# Reading the interface of a minibinder against an NTF2 family protein

The target is a nuclear transport factor 2 (NTF2) family protein from the Terrabacteria group, possibly a single domain of it. Its site combines aromatic side chains with charged and polar ones, spread over helices and loops.

Target sequence: MSKETMARAQEGFRAWQSGDFATIEAMLDPLVEWRWFEPGDWDCHSRKDVMNRLRQRSAEGFARGELEFLDAGDDRVIVVAHPAEIGGEDWPSETATLITFSRGRVTTMQDYRTKQEALAAVS

Starting binder, 87 residues: MSEEEIKELLKKKFERLKWLLENFPDEPSPFSFEFFANLAEKIIALGDEYDDEIDKILEELEKRFDPSDVKSVKRRVKKAREERKKQ

This is the structural model for those sequences.
Amino acid sequence: MSKETMARAQEGFRAWQSGDFATIEAMLDPLVEWRWFEPGDWDCHSRKDVMNRLRQRSAEGFARGELEFLDAGDDRVIVVAHPAEIGGEDWPSETATLITFSRGRVTTMQDYRTKQEALAAVS
Amino acid sequence: MSEEEIKELLKKKFERLKWLLENFPDEPSPFSFEFFANLAEKIIALGDEYDDEIDKILEELEKRFDPSDVKSVKRRVKKAREERKKQ
Repeated sequence: MSKETMARAQEGFRAWQSGDFATIEAMLDPLVEWRWFEPGDWDCHSRKDVMNRLRQRSAEGFARGELEFLDAGDDRVIVVAHPAEIGGEDWPSETATLITFSRGRVTTMQDYRTKQEALAAVS
Repeated sequence: MSEEEIKELLKKKFERLKWLLENFPDEPSPFSFEFFANLAEKIIALGDEYDDEIDKILEELEKRFDPSDVKSVKRRVKKAREERKKQ
């Protein structure tokens, strides 16, 4: 189970990085939530919102760089990014996203400013 | 770090902030605002030399983008300046 969840998360990243948005969209629950670091107007509340956000990030060049994938148990994966490797030392050294799968589809994603915060959330 | 080294670091960081403004996407994701705010915070933490210039840049962003998106950046700038005052 954890191996399949990890593989699906990695498949999603590779699809996003290569511009295969059809594959990403198929992995998302129609009512998927993508929550920003703080609750607010930047939260996504639908697959359409998430797809728009992924297209924006790709157009901005954020679909580049290596990601670290951590098994978080219970069909969850933490994806850690390293923005400073792309934009230099003035960008954040890391960000993390906790991705939750249910019945083969992504149902929630929660952004954290650090790997440690994401790990703490899955206690 | 010497005063001269800090001043040179500030200048380099501010030149980077201007570059980010010049290369800001037309339809930005929240990450574009997040990264811009992160750099502005680092500049503010080092001193007040570029406060007026940062305010001018924030006005430019408000002209180009939805004020509600820029509001998050302005709030972080204000908070960073308040934290600087405590030192």

The target's loops contribute Trp36, Phe37, Asp41, Trp42, Asp90, Trp91, Pro92 and Arg113, and its helices contribute Arg53, Gln56, Arg57, Glu60, Phe62, Pro83 and Gly87. The binder meets them mainly with helix 2 and the loop before it, flanked by helices 1 and 4. Every structure here, and every gain, loss or tie, is a computed estimate rather than a measurement. All substitutions are in the binder, and each step is made on the running best and compared with it.

## Helix 2 and the target's aromatic surface

Step 1 combines P30G, F31Q and E34L, and scores far below the starting design. In the start, binder Pro30 rests against target Trp36, Trp42 and Arg53, Phe31 touches Trp36, Phe37, Arg57 and Phe62, and Glu34 forms a salt bridge with Arg113. The variant cannot be placed reliably, so its contacts are unknown. Losing a rigid ring, an aromatic group and a charge pair together is plausibly too much.

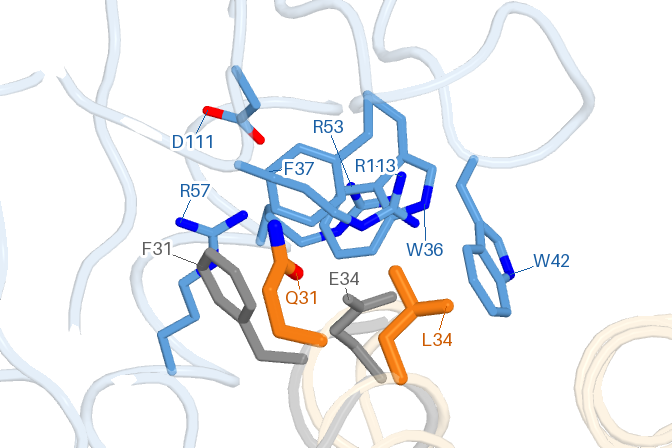
F31Q and E34L overlaid on the earlier pose near target Trp36, Phe37 and Arg113, with old side chains gray, new ones orange and target residues blue. Here and below, any dashes link polar atoms that lie close in one sampled model; the discussion ignores those that don't recur across predictions.

Step 2, with K13A, R16K, E27R and F35A, is expected to reduce affinity. Binder Lys13 pairs with target Asp90, Arg16 hydrogen-bonds to the Gly87 backbone, and Phe35 sits among Phe62, Pro83, Trp91 and Pro92. The new binding mode is uncertain, but alanine could neither keep the salt bridge nor fill that hydrophobic patch.

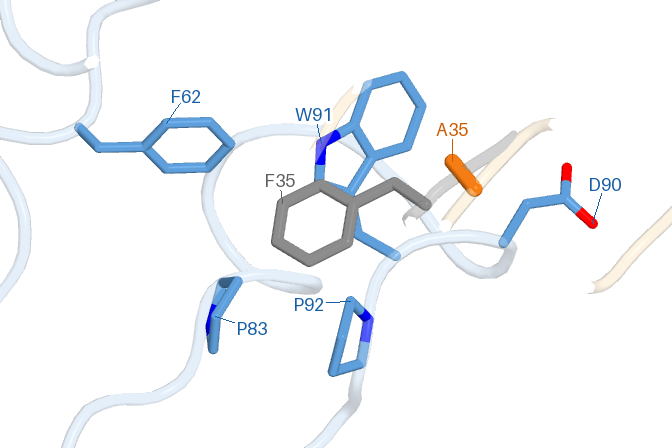
F35A beside target Phe62, Pro83, Trp91 and Pro92.

In step 3, E27K, S29M and R76Y give a design that is far inferior by the score. Binder Ser29 lies against target Gln56 and hydrogen-bonds to Glu60 through both backbone and side chain, whereas Glu27 only grazes these residues. No dependable complex emerges. Losing the serine hydroxyl may outweigh any relief from removing binder Arg76, which is close to the similarly charged target Arg113.

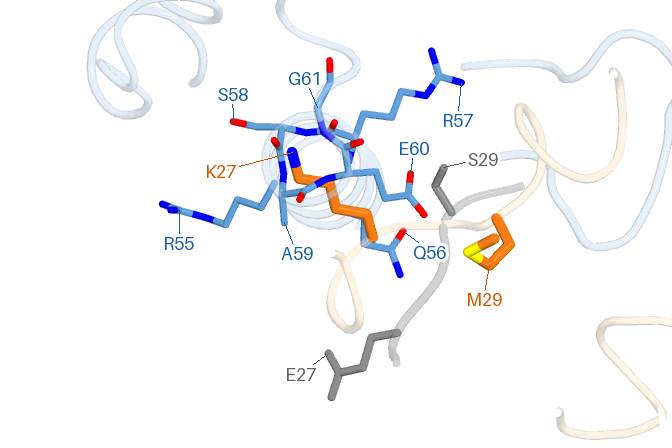
S29M and E27K overlaid on the earlier pose near target Gln56 and Glu60.

Step 4 tries F31L, F33N and E34A, and is expected to be a much weaker binder. It removes the binder's Phe31 ring, the contact of Phe33 with target Trp42, and the acid facing Arg113. With the placement unresolved, these losses cannot be told apart.

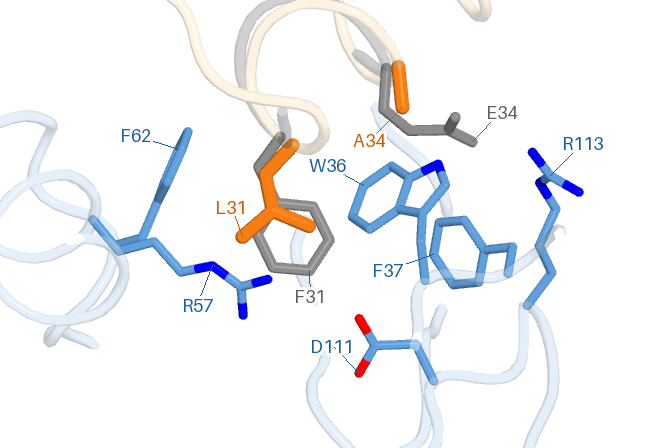
F31L and E34A overlaid on the earlier pose near target Trp36, Phe37, Phe62 and Arg113.

Step 5 brings F31D, S32L, F35Y and K63E, and scores above the start, becoming the running best. Binder Asp31 gives up target Phe37 but still touches Trp36 and Phe62, and it adds a salt bridge with Arg57. Leu32 trades the serine's hydrogen bond to Glu60 for close contact with Glu60, Phe62 and Trp91. Tyr35 keeps the phenylalanine's neighbors, and Glu63 makes no lasting contact.

Elsewhere, binder Asn38 loses its hold on target Asp90 and Pro92, and Lys42 its hydrogen bond to Glu89. The new charge pair and added nonpolar surface probably compensate, though no substitution is isolated.

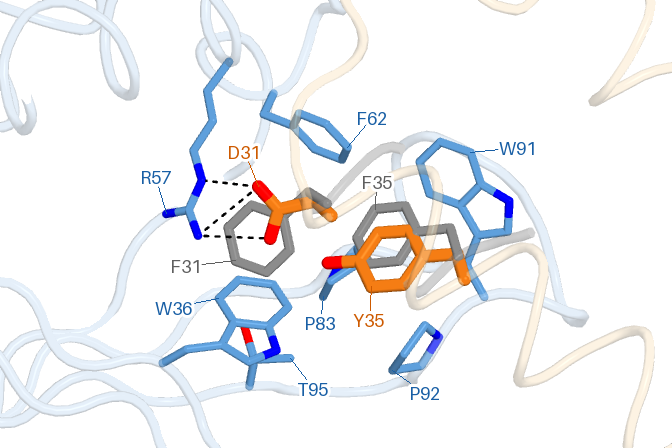
F35Y and F31D among target Trp36, Arg57, Phe62, Trp91 and Pro92.

## The loop and the length of helix 2

Step 6 makes S29A, Y35F, L39I and R76K, and falls far below the running best in score. The changes look mild, yet the model no longer settles on a complex. Binder Ser29 loses the hydroxyl facing target Glu60, Tyr35 loses its own hydroxyl, and Leu39, which began beside Asp90, becomes beta-branched. Phe35 is compatible with the starting interface, so that reversion is not an obvious explanation by itself.

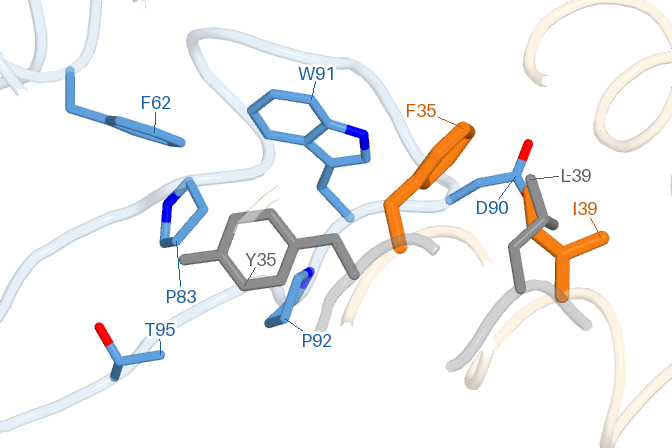
Y35F and L39I overlaid on the earlier pose near target Phe62, Asp90, Trp91 and Pro92.

Step 7, comprising E27N, E34D and D52K, is expected to enhance affinity, and all three are carried forward. Binder Asn27 hydrogen-bonds to target Gln56, where glutamate made only a glancing contact, and it removes a negative charge near Glu60. The shorter Asp34 keeps Trp36 and the Arg113 salt bridge while letting go of Phe37. Lys52 has no steady partner. Binder Arg16 also gains contact with Asp90, while Leu32 slips off Phe62. The better polar match in the loop is one plausible contributor.

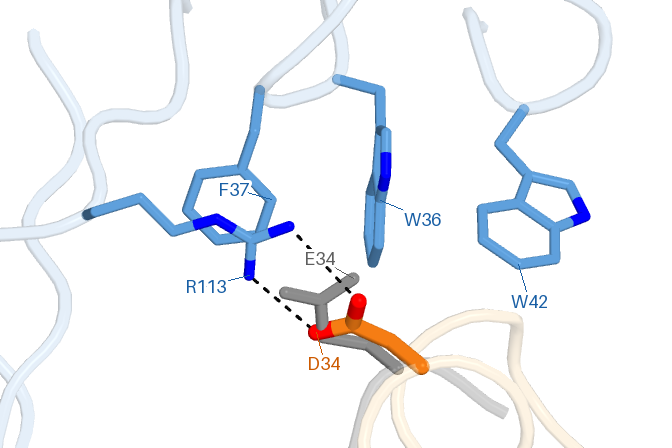
E34D beside target Trp36, Phe37 and Arg113.

With N27L and S29Y, step 8 is predicted to bind much more weakly. Leucine cannot make binder Asn27's hydrogen bond to target Gln56, and tyrosine would hold its hydroxyl much farther out than Ser29 does at Glu60. No reliable arrangement is found, which fits a need for small polar groups here.

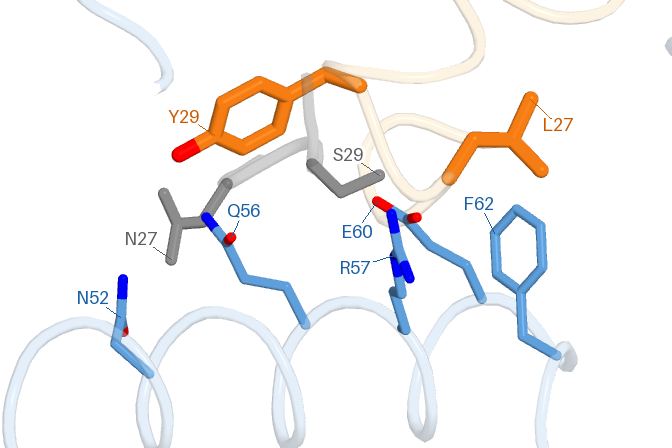
S29Y and N27L overlaid on the earlier pose near target Gln56 and Glu60.

Y35M, S68I and D69E make step 9 far inferior by the score. In the running best, binder Tyr35 contacts target Phe62, Trp91 and Pro92. On helix 4, Ser68 touches Asp41, and Asp69 both leans on and hydrogen-bonds to Trp42. The variant's contacts are uncertain, but methionine lacks a flat ring and the longer glutamate may misplace the carboxylate.

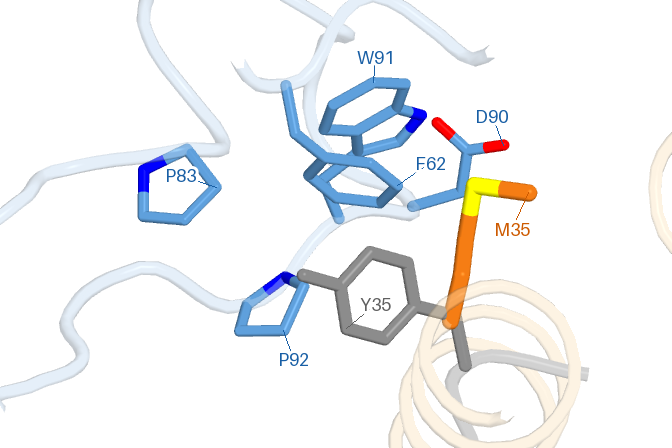
Y35M near target Phe62, Trp91 and Pro92.

Step 10 introduces D26A, L32A, D34E and Y35F, which together are expected to reduce affinity sharply. Binder Asp26 has no lasting target contact, and the substitutions at 34 and 35 restore starting residues. Trimming Leu32 away from target Glu60 and Trp91 is a reasonable suspect, though there is no trustworthy complex to confirm it.

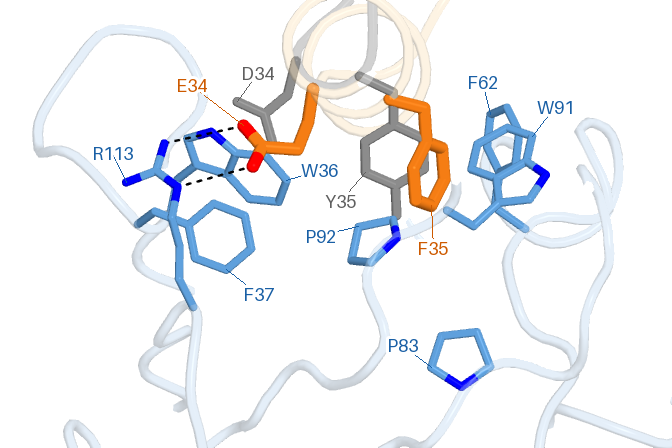
Y35F and D34E with target Trp36, Phe62, Trp91 and Arg113.

Step 11 uses S29H, F33W and Y35W, and scores far below the running best. Each enlarges a binder residue already in contact: Ser29 at target Glu60, Phe33 at Trp42 and Tyr35 at Trp91. The docking becomes unclear, perhaps because the larger rings do not fit.

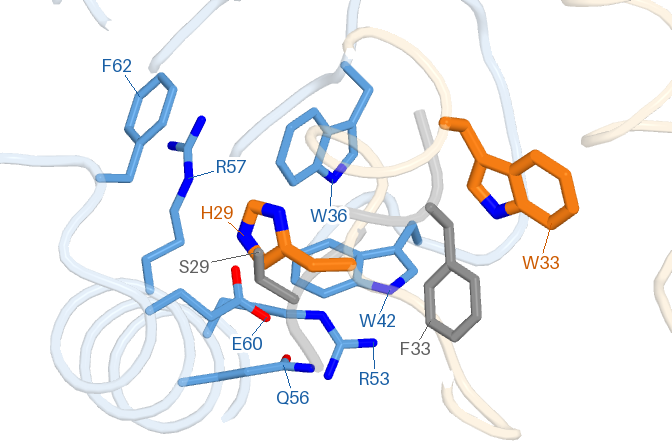
S29H and F33W near target Trp42, Gln56 and Glu60.

For step 12, N27E, S29L, L32K and Y35W yield what is expected to be a far weaker binder. The loop loses the side chains that hydrogen-bond to target Gln56 and Glu60. Binder Lys32 could in principle pair with Glu60, but it would also bring charge toward Trp91. The modelled placement is too doubtful to show either.

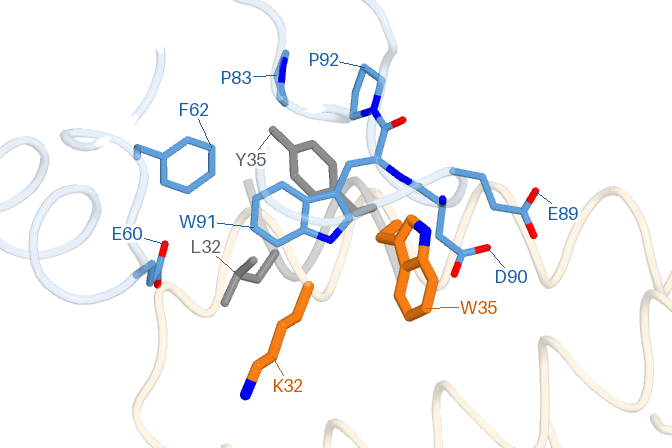
Y35W and L32K overlaid on the earlier pose near target Glu60, Phe62 and Trp91.

## The central contacts and the flanking helices

Step 13 pairs L32M with S72V and is superior by the score, so it becomes the running best. Binder Met32 keeps target Glu60 and Trp91 and regains Phe62, probably thanks to its longer, flexible chain. Val72 touches Trp42 as serine did, but offers the indole a more hydrophobic surface. Either or both may account for the gain.

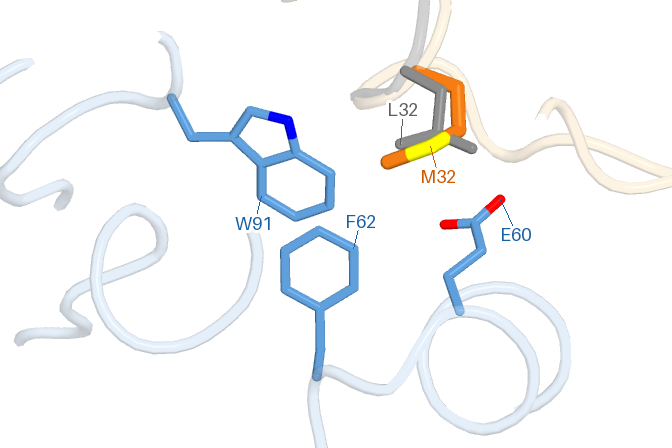
L32M among target Glu60, Phe62 and Trp91.

Step 14 applies N27L, P30M, Y35W and D69L, and its score drops far beneath the running best. Binder Asn27 and Asp69 lose the groups that hydrogen-bond to target Gln56 and Trp42, while Pro30 and Tyr35 grow against aromatic neighbors. The complex is poorly defined, suggesting that extra hydrophobic bulk does not replace these specific fits.

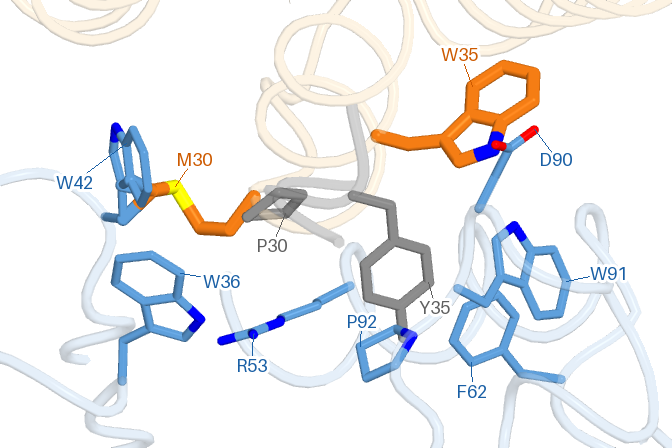
Y35W and P30M near target Trp36, Trp42, Phe62 and Trp91.

Y35Q and D69E, in step 15, are expected to reduce affinity greatly. Binder Gln35 would put a polar amide where a ring meets target Phe62, Trp91 and Pro92, and Glu69 lengthens the acid at Trp42. Again no firm placement results. As in step 9, both positions change together, so their effects remain entangled.

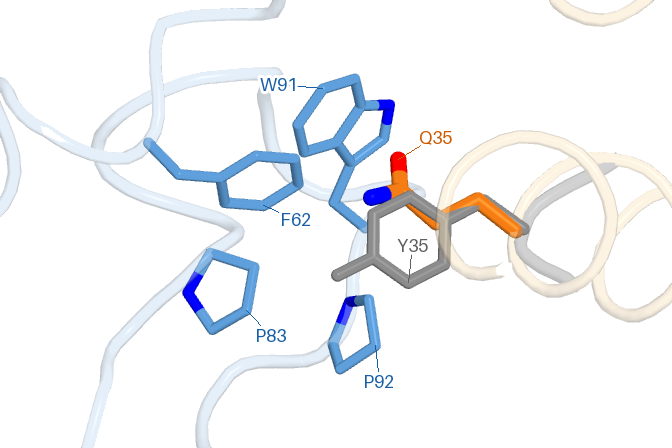
Y35Q overlaid on the earlier pose near target Phe62, Trp91 and Pro92.

Step 16, with K12R, R16E and K79R, is far inferior by the score. Binder Lys12 and Lys79 have no steady contacts, but Arg16 hydrogen-bonds to the target's Gly87 backbone and now forms a salt bridge with Asp90. Glutamate cannot donate that hydrogen bond and would repel Asp90. The charge reversal is the likeliest cause, although the variant's geometry is unresolved.

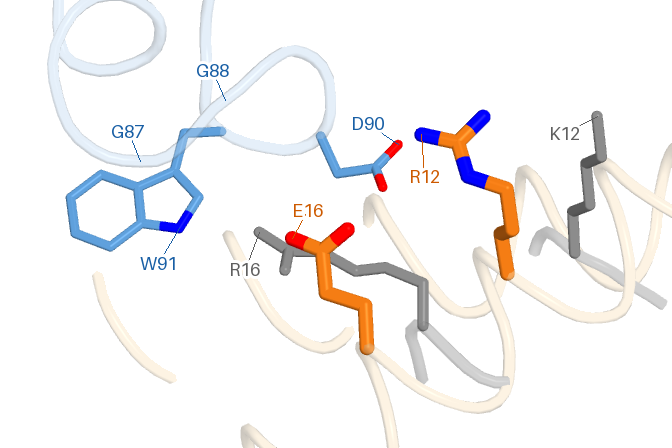
R16E and K12R near target Gly87 and Asp90.

Step 17 makes P28V and P30A, and scores far below the running best. Here the contacts can be read. Binder Val28 only brushes target Gln56 and Glu60, losing the backbone hydrogen bond that Pro28 makes to Gln56. Ala30 keeps Trp36 and Trp42 but loses Arg53. Binder Leu39 regains Asp90 and Asp31 no longer sits close to Glu60, evidently without making up the difference. The prolines may also help by holding the loop and the start of helix 2 in shape.

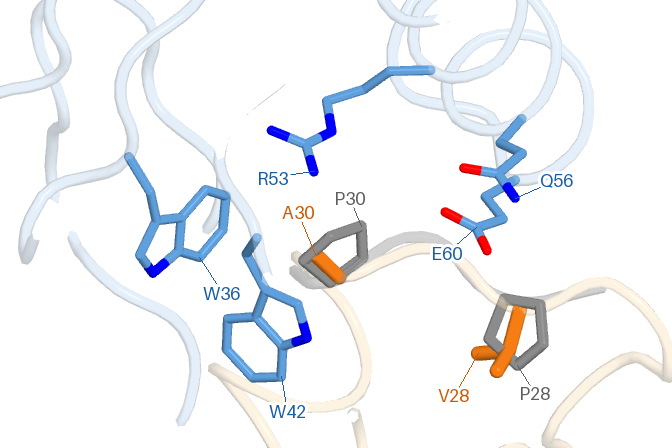
P30A and P28V near target Trp36, Trp42, Arg53 and Gln56.

## What this target wants

The best design is the one from step 13. It scores far above the start, has a confidently modelled interface, and carries E27N, F31D, S32M, E34D, F35Y, D52K, K63E and S72V.

Final sequence: MSEEEIKELLKKKFERLKWLLENFPDNPSPDMFDYFANLAEKIIALGDEYDKEIDKILEELEERFDPSDVKVVKRRVKKAREERKKQ

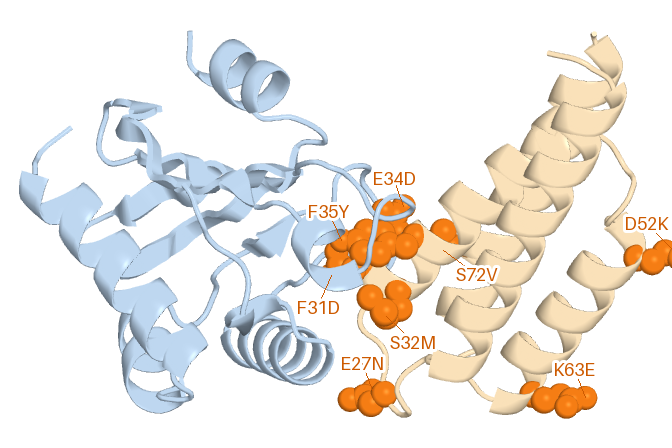
The final complex, with the target pale blue, the binder pale orange and side chains that differ from the start as orange spheres.

The predictions favor a compact, polar binder loop against target Gln56 and Glu60, with Asn27 and Ser29 making hydrogen bonds and prolines at 28 and 30. On helix 2, they favor short acids at 31 and 34, facing target Arg57 and Arg113. Binder Met32 and Tyr35 cover the Phe62 and Trp91 patch, while Pro30, Phe33, Asp69 and Val72 gather around target Trp42. On the other flank, binder Arg16 supplies a positive charge for Asp90 and a hydrogen bond for Gly87.

The predictions disfavor replacing binder Ser29 or the two prolines, removing the acid at 34, putting an acid at 16, altering Asp69, and using tryptophan or a nonaromatic residue at 35. Because every substitution comes with others, these are patterns across variants and not proven single-residue effects.